Changing a minibinder against a Nocardia SnoaL-like protein

A tryptophan on a strand near the C-terminus marks this site on the target, a SnoaL-like domain-containing protein from Nocardia. Every structure and binding outcome here is computed, and none has been measured.

Target sequence: MTPSELRIQTLLDRAELTELATGIGNCLDARDFAGLADIYAADAELTLPGATCTGVTEIVEVARRNHEIFRQTQHFVTIAAIRPEPDTARVLANVLAALVTAEGGPQLVASRYELRAVRTGEGWRVHRHLITPVWSLPDS

Starting 63-residue minibinder: GLMTLEELKKLVADAGFDPEYQAMFDRLIAKAGSIDPDDPEQAEEYRAALRKIQQEYAYLSHI

Predicted starting complex, target first:
């Protein structure tokens, strides 16, 4: 691979990694929970403050179940950092979620996503995902 | 409007929170259960207790 080809690959990787992070929010907001299987690796691990989900099948089911209370959600995902390596990458994102229930809302929850992605034969996939809530309105 | 206490209990149980967080929800649920929703002077306190459970659930469980 030439130096120019390596630079182009780096830009493409950063774009794809960005789309993994924003894609999570897009799937949730569209209630396309099955679509998460194109974002997470089959053996991915998702860590919430109170629970860990192992494997993409469990991640999809937990996302669907945990989001049943919400009539609508809207995720605003801003990439804070991408640190690519040849076959892995770390992605940090700041996420603001507006969460609307049947009784009203919205509740706002600001969280950090810490993603570890892996390169596969079908592109980048999220292999580890840690969600850390930071603040909410109304306050928790 | 608001979910009932029984609906919130089920919602929390189905989430399968780690023991530390489940203990926190058990305390919030017990507090709500100690409030008389039919007493006009306690009705808002009861609704606030239910809202707290729902807000903590969303804070910890949303993706």
């Amino acid at each position: 691979m030439t130096p120019s080809e390596l630079r182009i690959q780096t830009l493409l990787d950063r774009a794809e990694l960005t789309e993994l992070a924003t894609g999570i929010g897009n799937c949730l907001d569209a209630r396309d929970f099955a679509g998460l299987a194109d974002i997470y690796a089959a053996d991915a691990e998702l860590t919430l403050p109170g629970a860990t989900c192992t494997g993409v099948t469990e991640i999809v089911e937990v996302a669907r179940r945990n989001h049943e209370i919400f009539r609508q959600t809207q995720h605003f995902v801003t990439i804070a950092a991408i640190r690519p390596e040849p076959d892995t990458a770390r992605v940090l994102a700041n996420v603001l979620a507006a969460l609307v229930t049947a009784e009203g809302g919205p509740q706002l929850v600001a969280s950090r996503y810490e993603l570890r992605a892996v390169r596969t034969g079908e592109g980048w996939r999220v292999h580890r995902h840690l969600i850390t809530p930071v603040w909410s309105l109304p306050d928790s | 409007g608001l979910m009932t206490l029984e609906e919130l209990k089920k919602l929390v149980a189905d989430a399968g929170f780690d023991p530390e967080y489940q203990a926190m929800f058990d305390r919030l649920i017990a507090k709500a259960g100690s409030i008389d929703p039919d007493d006009p002077e306690q009705a808002e306190e009861y609704r606030a207790a239910l809202r707290k459970i729902q807000q903590e659930y969303a804070y910890l469980s949303h993706i």

Each mutant is made from, and compared with, the best design so far, called the parent sequence. Changed residues are always the binder's, and the residues they touch are the target's.

What does Y57S/Y59T/L60F/H62L do? In helix 3, Y57 touches target I69, Y59 lies across V109, P133 and W135, and L60 meets P49, while H62 in the tail touches F70, L99 and V109. Predicted binding is much weaker. The mutant cannot be placed reliably; losing the tyrosines' packing may matter, but no change is isolated.

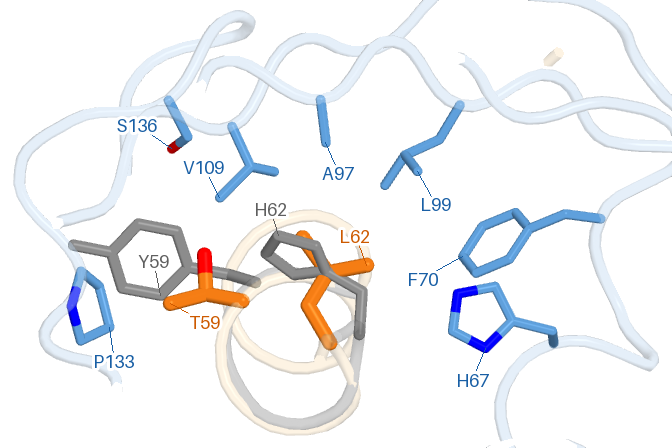
H62L and Y59T near target F70, V109 and P133, with old side chains gray, new ones orange and target residues blue. The close-ups each come from a single predicted structure, whose polar contacts are dashed; a bond that most other predictions lack is treated as absent in the text.

What follows from L2I/L60I, where L2 in the opening loop touches target E103 and L60 touches P49? Predicted binding is essentially unchanged, and the parent sequence stays. Both isoleucines keep those contacts, and I2 adds A102, suggesting that either isomer fits.

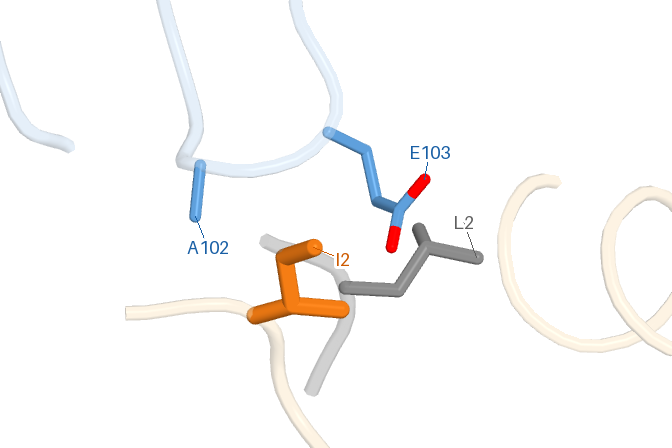
L2I beside target A102 and E103, with the old binder overlaid on the new pose.

How does L2S/E44A/Y59F/H62Q fare? L2 meets target E103, Y59 the W135 patch and H62 the F70 region, while E44 in helix 3 has no lasting partner. The modelled interface improves, and this becomes the parent sequence. S2 hydrogen-bonds to E103 and Q62 to S111, F59 holds the patch without a hydroxyl, and A44 stays clear. The new hydrogen bonds may help, though credit cannot be divided.

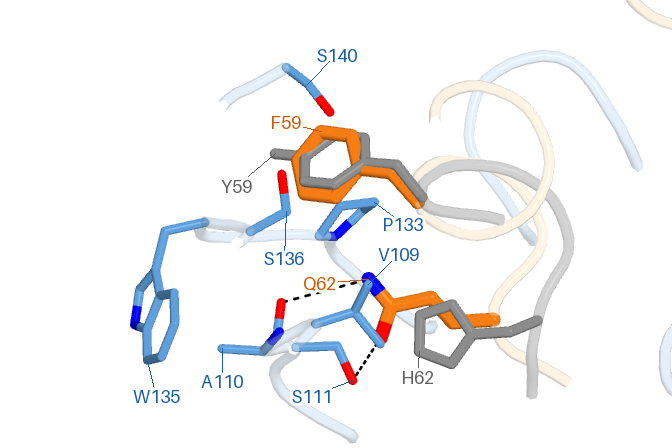
Y59F and H62Q with target V109, S111, P133 and W135.

What about F17Y/Q62E, given that loop residue F17 grazes target P49 and G50, and Q62 contacts V109 and S111? Predicted binding is about the same, so neither change is kept. Y17 remains peripheral, and E62 hydrogen-bonds to H75 and Y113, perhaps an even trade for S111.

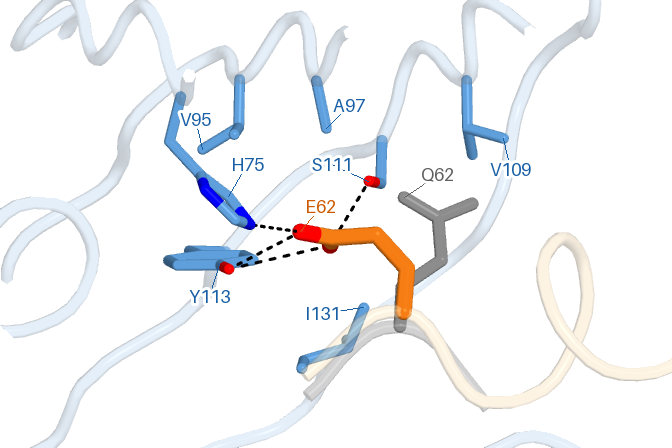
Q62E among target H75, V109, S111 and Y113.

What comes of D14W/E56N/F59Q/S61T? D14 in helix 1 forms a salt bridge with target R65, E56 touches S140, F59 covers the W135 patch, and S61 hydrogen-bonds to N66. The mutant is predicted to bind far more weakly, with no dependable placement. Removing both a charge pair and an aromatic ring is a plausible cause.

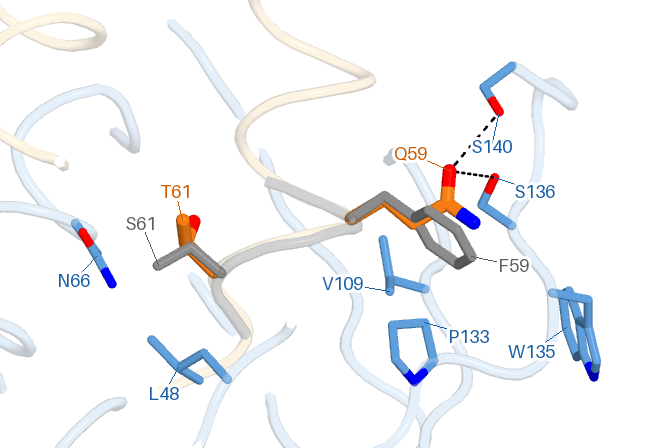
F59Q and S61T near target N66, P133 and W135.

How does A15I/Q55K/L60M/I63R compare? A15 grazes target A51, Q55 contacts Q107 and P138, L60 meets P49, and the terminal I63 nestles against L46 and I131. Predicted binding is greatly reduced. The new contacts are uncertain, but a charged arginine probably suits those hydrophobic neighbors poorly.

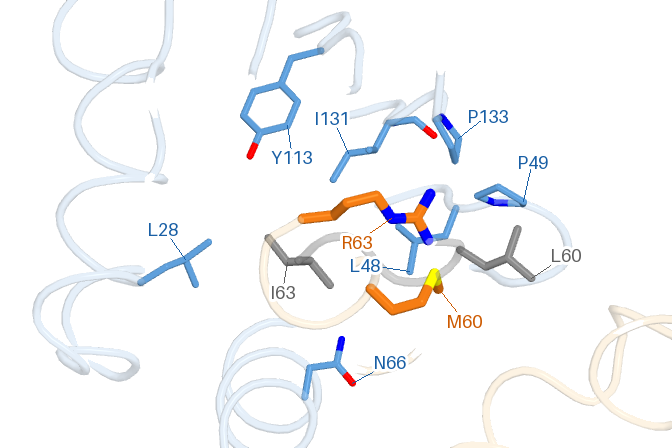
I63R and L60M overlaid on the parent's pose, near target L28, P49 and I131.

What happens with Y21F/Q62F, when Y21 in helix 2 rests on target P49 and G50, and Q62 bonds to S111? The modelled interface deteriorates sharply. F21 keeps its partners, but F62 moves into the hydrophobic pocket around L28, L46 and I131. Binder I63 loses L46 and S61 loses its bonds to N66, suggesting that the ring displaces the tail.

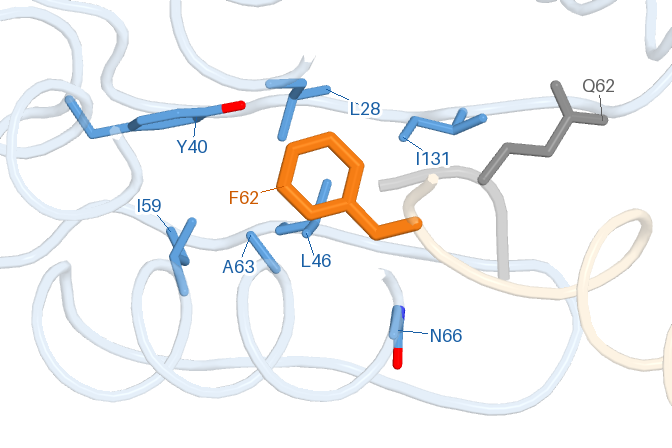
Q62F with target L28, L46, N66 and I131.

What is the effect of A58E/L60A, at helix 3 positions that touch target F70 and P49 respectively? Predicted binding is much weaker. E58 still meets F70, while A60 only skims L48 and P49. A charge beside an aromatic ring, the lost leucine packing, or both could be responsible.

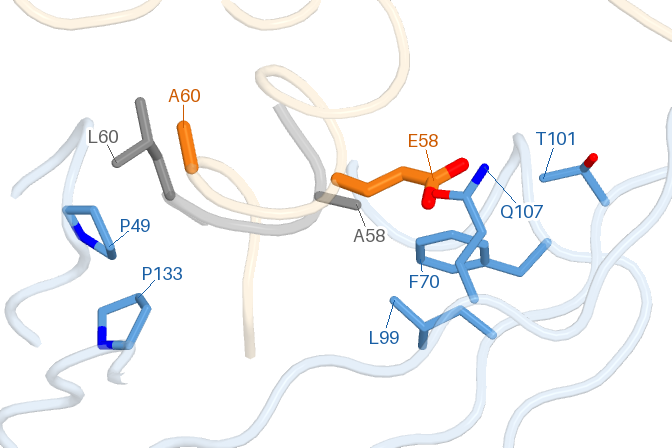
A58E and L60A near target P49, F70 and L99.

Where does M3P/A15Q lead, with M3 in the opening loop against target I69 and A15 in helix 1 just reaching A51? This mutant is predicted to bind more tightly and becomes the parent sequence. P3 retains I69, and both Q15 and binder F17 now rest against A51. The longer side chain at 15 may fill a gap, though proline could also contribute.

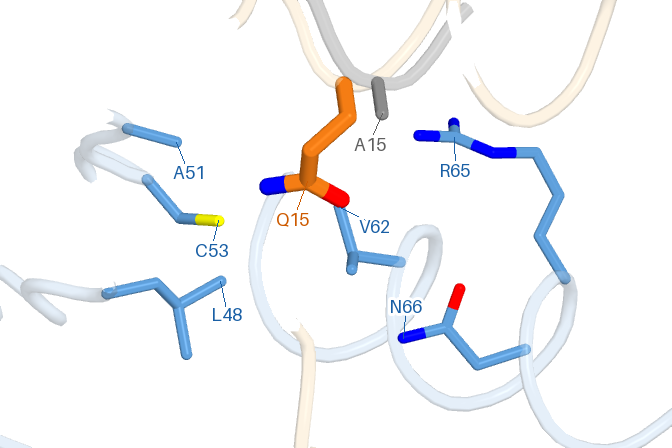
A15Q beside target L48, A51 and V62.

What does F17L/A58L bring? F17 rests on target A51, and A58 now lightly touches F70, L99, Q107 and V109. Predicted binding is sharply reduced. L17 shifts to G50 and L58 meets F70, while binder Q15 loses A51 and Q55 loses Q107. Leucine may be too long at 58, or the ring at 17 may be missed.

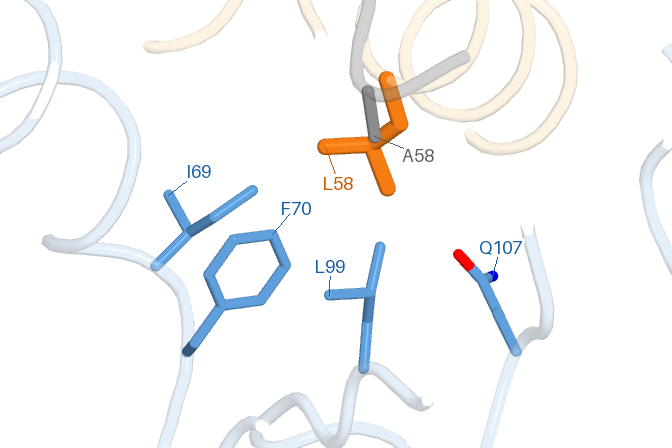
A58L with target I69, F70, L99 and Q107.

How does D18S/Q62S turn out? Loop residue D18 shares a backbone hydrogen bond with target G50, and Q62 touches V109 and bonds to A110 and S111. The modelled interface deteriorates. S18 keeps the backbone bond but packs less, and S62 makes only glancing contacts, probably being too short to reach glutamine's partners.

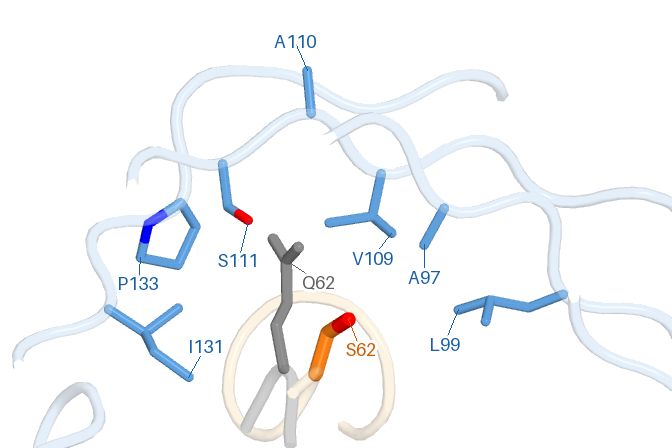
Q62S near target V109, A110 and S111.

What results from Q55L/I63K, where Q55 contacts target Q107 and P138, and I63 lies against L46 and L48? The mutant is predicted to bind much more weakly. L55 keeps the same partners, while K63 sits among target L46, V62, A63 and I131. Burying a charge there is the likelier cost, although contacts with A51 also disappear.

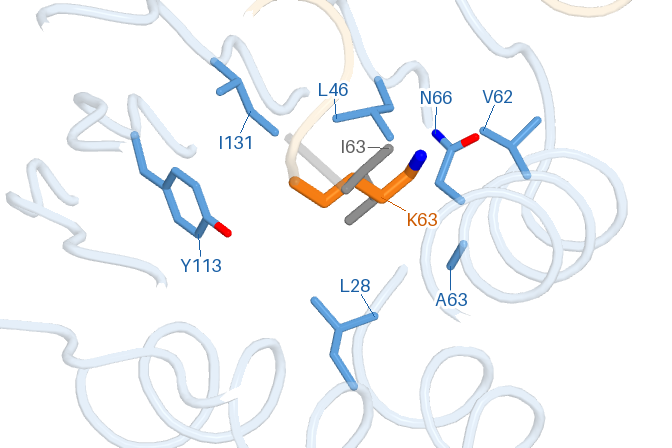
I63K among target L46, V62, A63 and I131.

What about Q15L/A58V, with Q15 on target A51 and A58 at the fringe of F70? Predicted binding is stronger, and both changes enter the parent sequence. L15 reaches target L48, A51 and V62, and V58 settles against F70. Both plausibly match nonpolar surfaces better, though their shares are unknown.

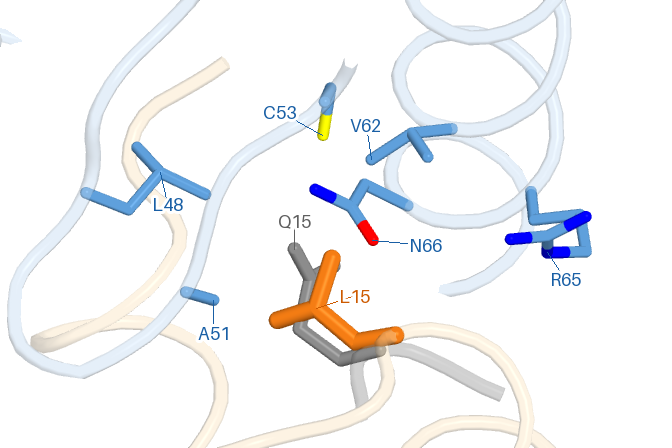
Q15L beside target L48, A51 and V62.

How does S2Y/K52P/Q55E/V58R fare? S2 bonds to target E103, K52 and Q55 brush S140, and V58 lies against F70. Predicted binding is far weaker, and no trustworthy arrangement emerges. Proline may disrupt helix 3, and arginine would bring charge to a nonpolar contact.

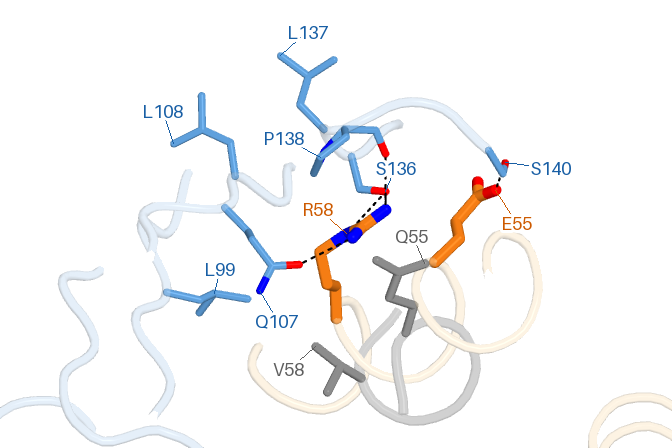
V58R and Q55E near target L99, Q107 and P138.

What follows from G1S/L15A/Y21H/Q62H? G1 skims target A102, L15 covers the L48 patch, Y21 rests on P49 and G50, and Q62 touches V109. The modelled interface deteriorates greatly. S1 still skims A102, A15 reaches only G50, H21 scarcely meets P49, and H62 turns toward H67, H75 and L99. Lost packing at 15 and 21 may explain part of this.

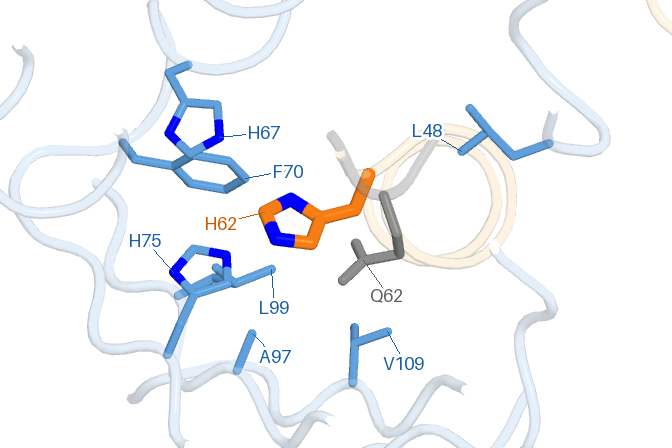
Q62H with target H67, H75, L99 and V109.

What does G1A/F17Y/E56L/F59W do? G1 lies near target A102, F17 touches A51, E56 hydrogen-bonds to S140, and F59 spans V109 and the W135 patch. Predicted binding is much reduced. A1 changes little, Y17 loosens, L56 leaves the target, and W59 keeps the patch but loses V109. The missing hydrogen bond or the bulkier ring may matter, but the contacts do not fully explain so large a drop.

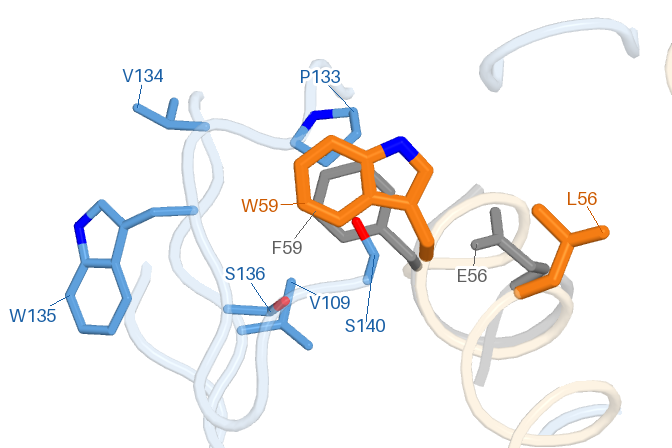
F59W and E56L near target V109, W135 and S140.

The best design overall is the Q15L/A58V mutant, which carries L2S/M3P/A15L/E44A/A58V/Y59F/H62Q relative to the start. It is predicted to bind far more tightly than the starting design, and its interface is modelled with confidence.

Final sequence: GSPTLEELKKLVADLGFDPEYQAMFDRLIAKAGSIDPDDPEQAAEYRAALRKIQQEYVFLSQI

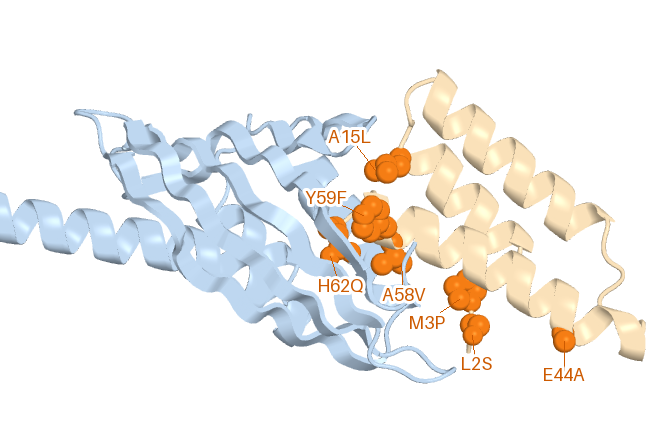
The final complex, with the target pale blue, the binder pale orange and side chains that differ from the start as orange spheres.

The predictions favor an interface carried by helix 3 and the tail: compact, nonpolar valine at binder position 58 against target F70, phenylalanine at 59 across P133 and W135, leucine or isoleucine at 60 on P49, and isoleucine at 63 against L46 and I131. Position 62 suits glutamine or glutamate, polar and long enough to reach the target's strands. Support comes from binder L15 on target L48, A51 and V62, from binder F17 and Y21 along target P49 to A51, and from hydrogen bonds linking binder S2, E56 and S61 to target E103, S140 and N66 respectively.

Because the changes came in groups, the cautions are inferences too. The predictions disfavor designs with charge at 58 or 63, small or polar nonaromatic replacements at 59 or 60, tryptophan at 59, phenylalanine or serine at 62, or proline within helix 3.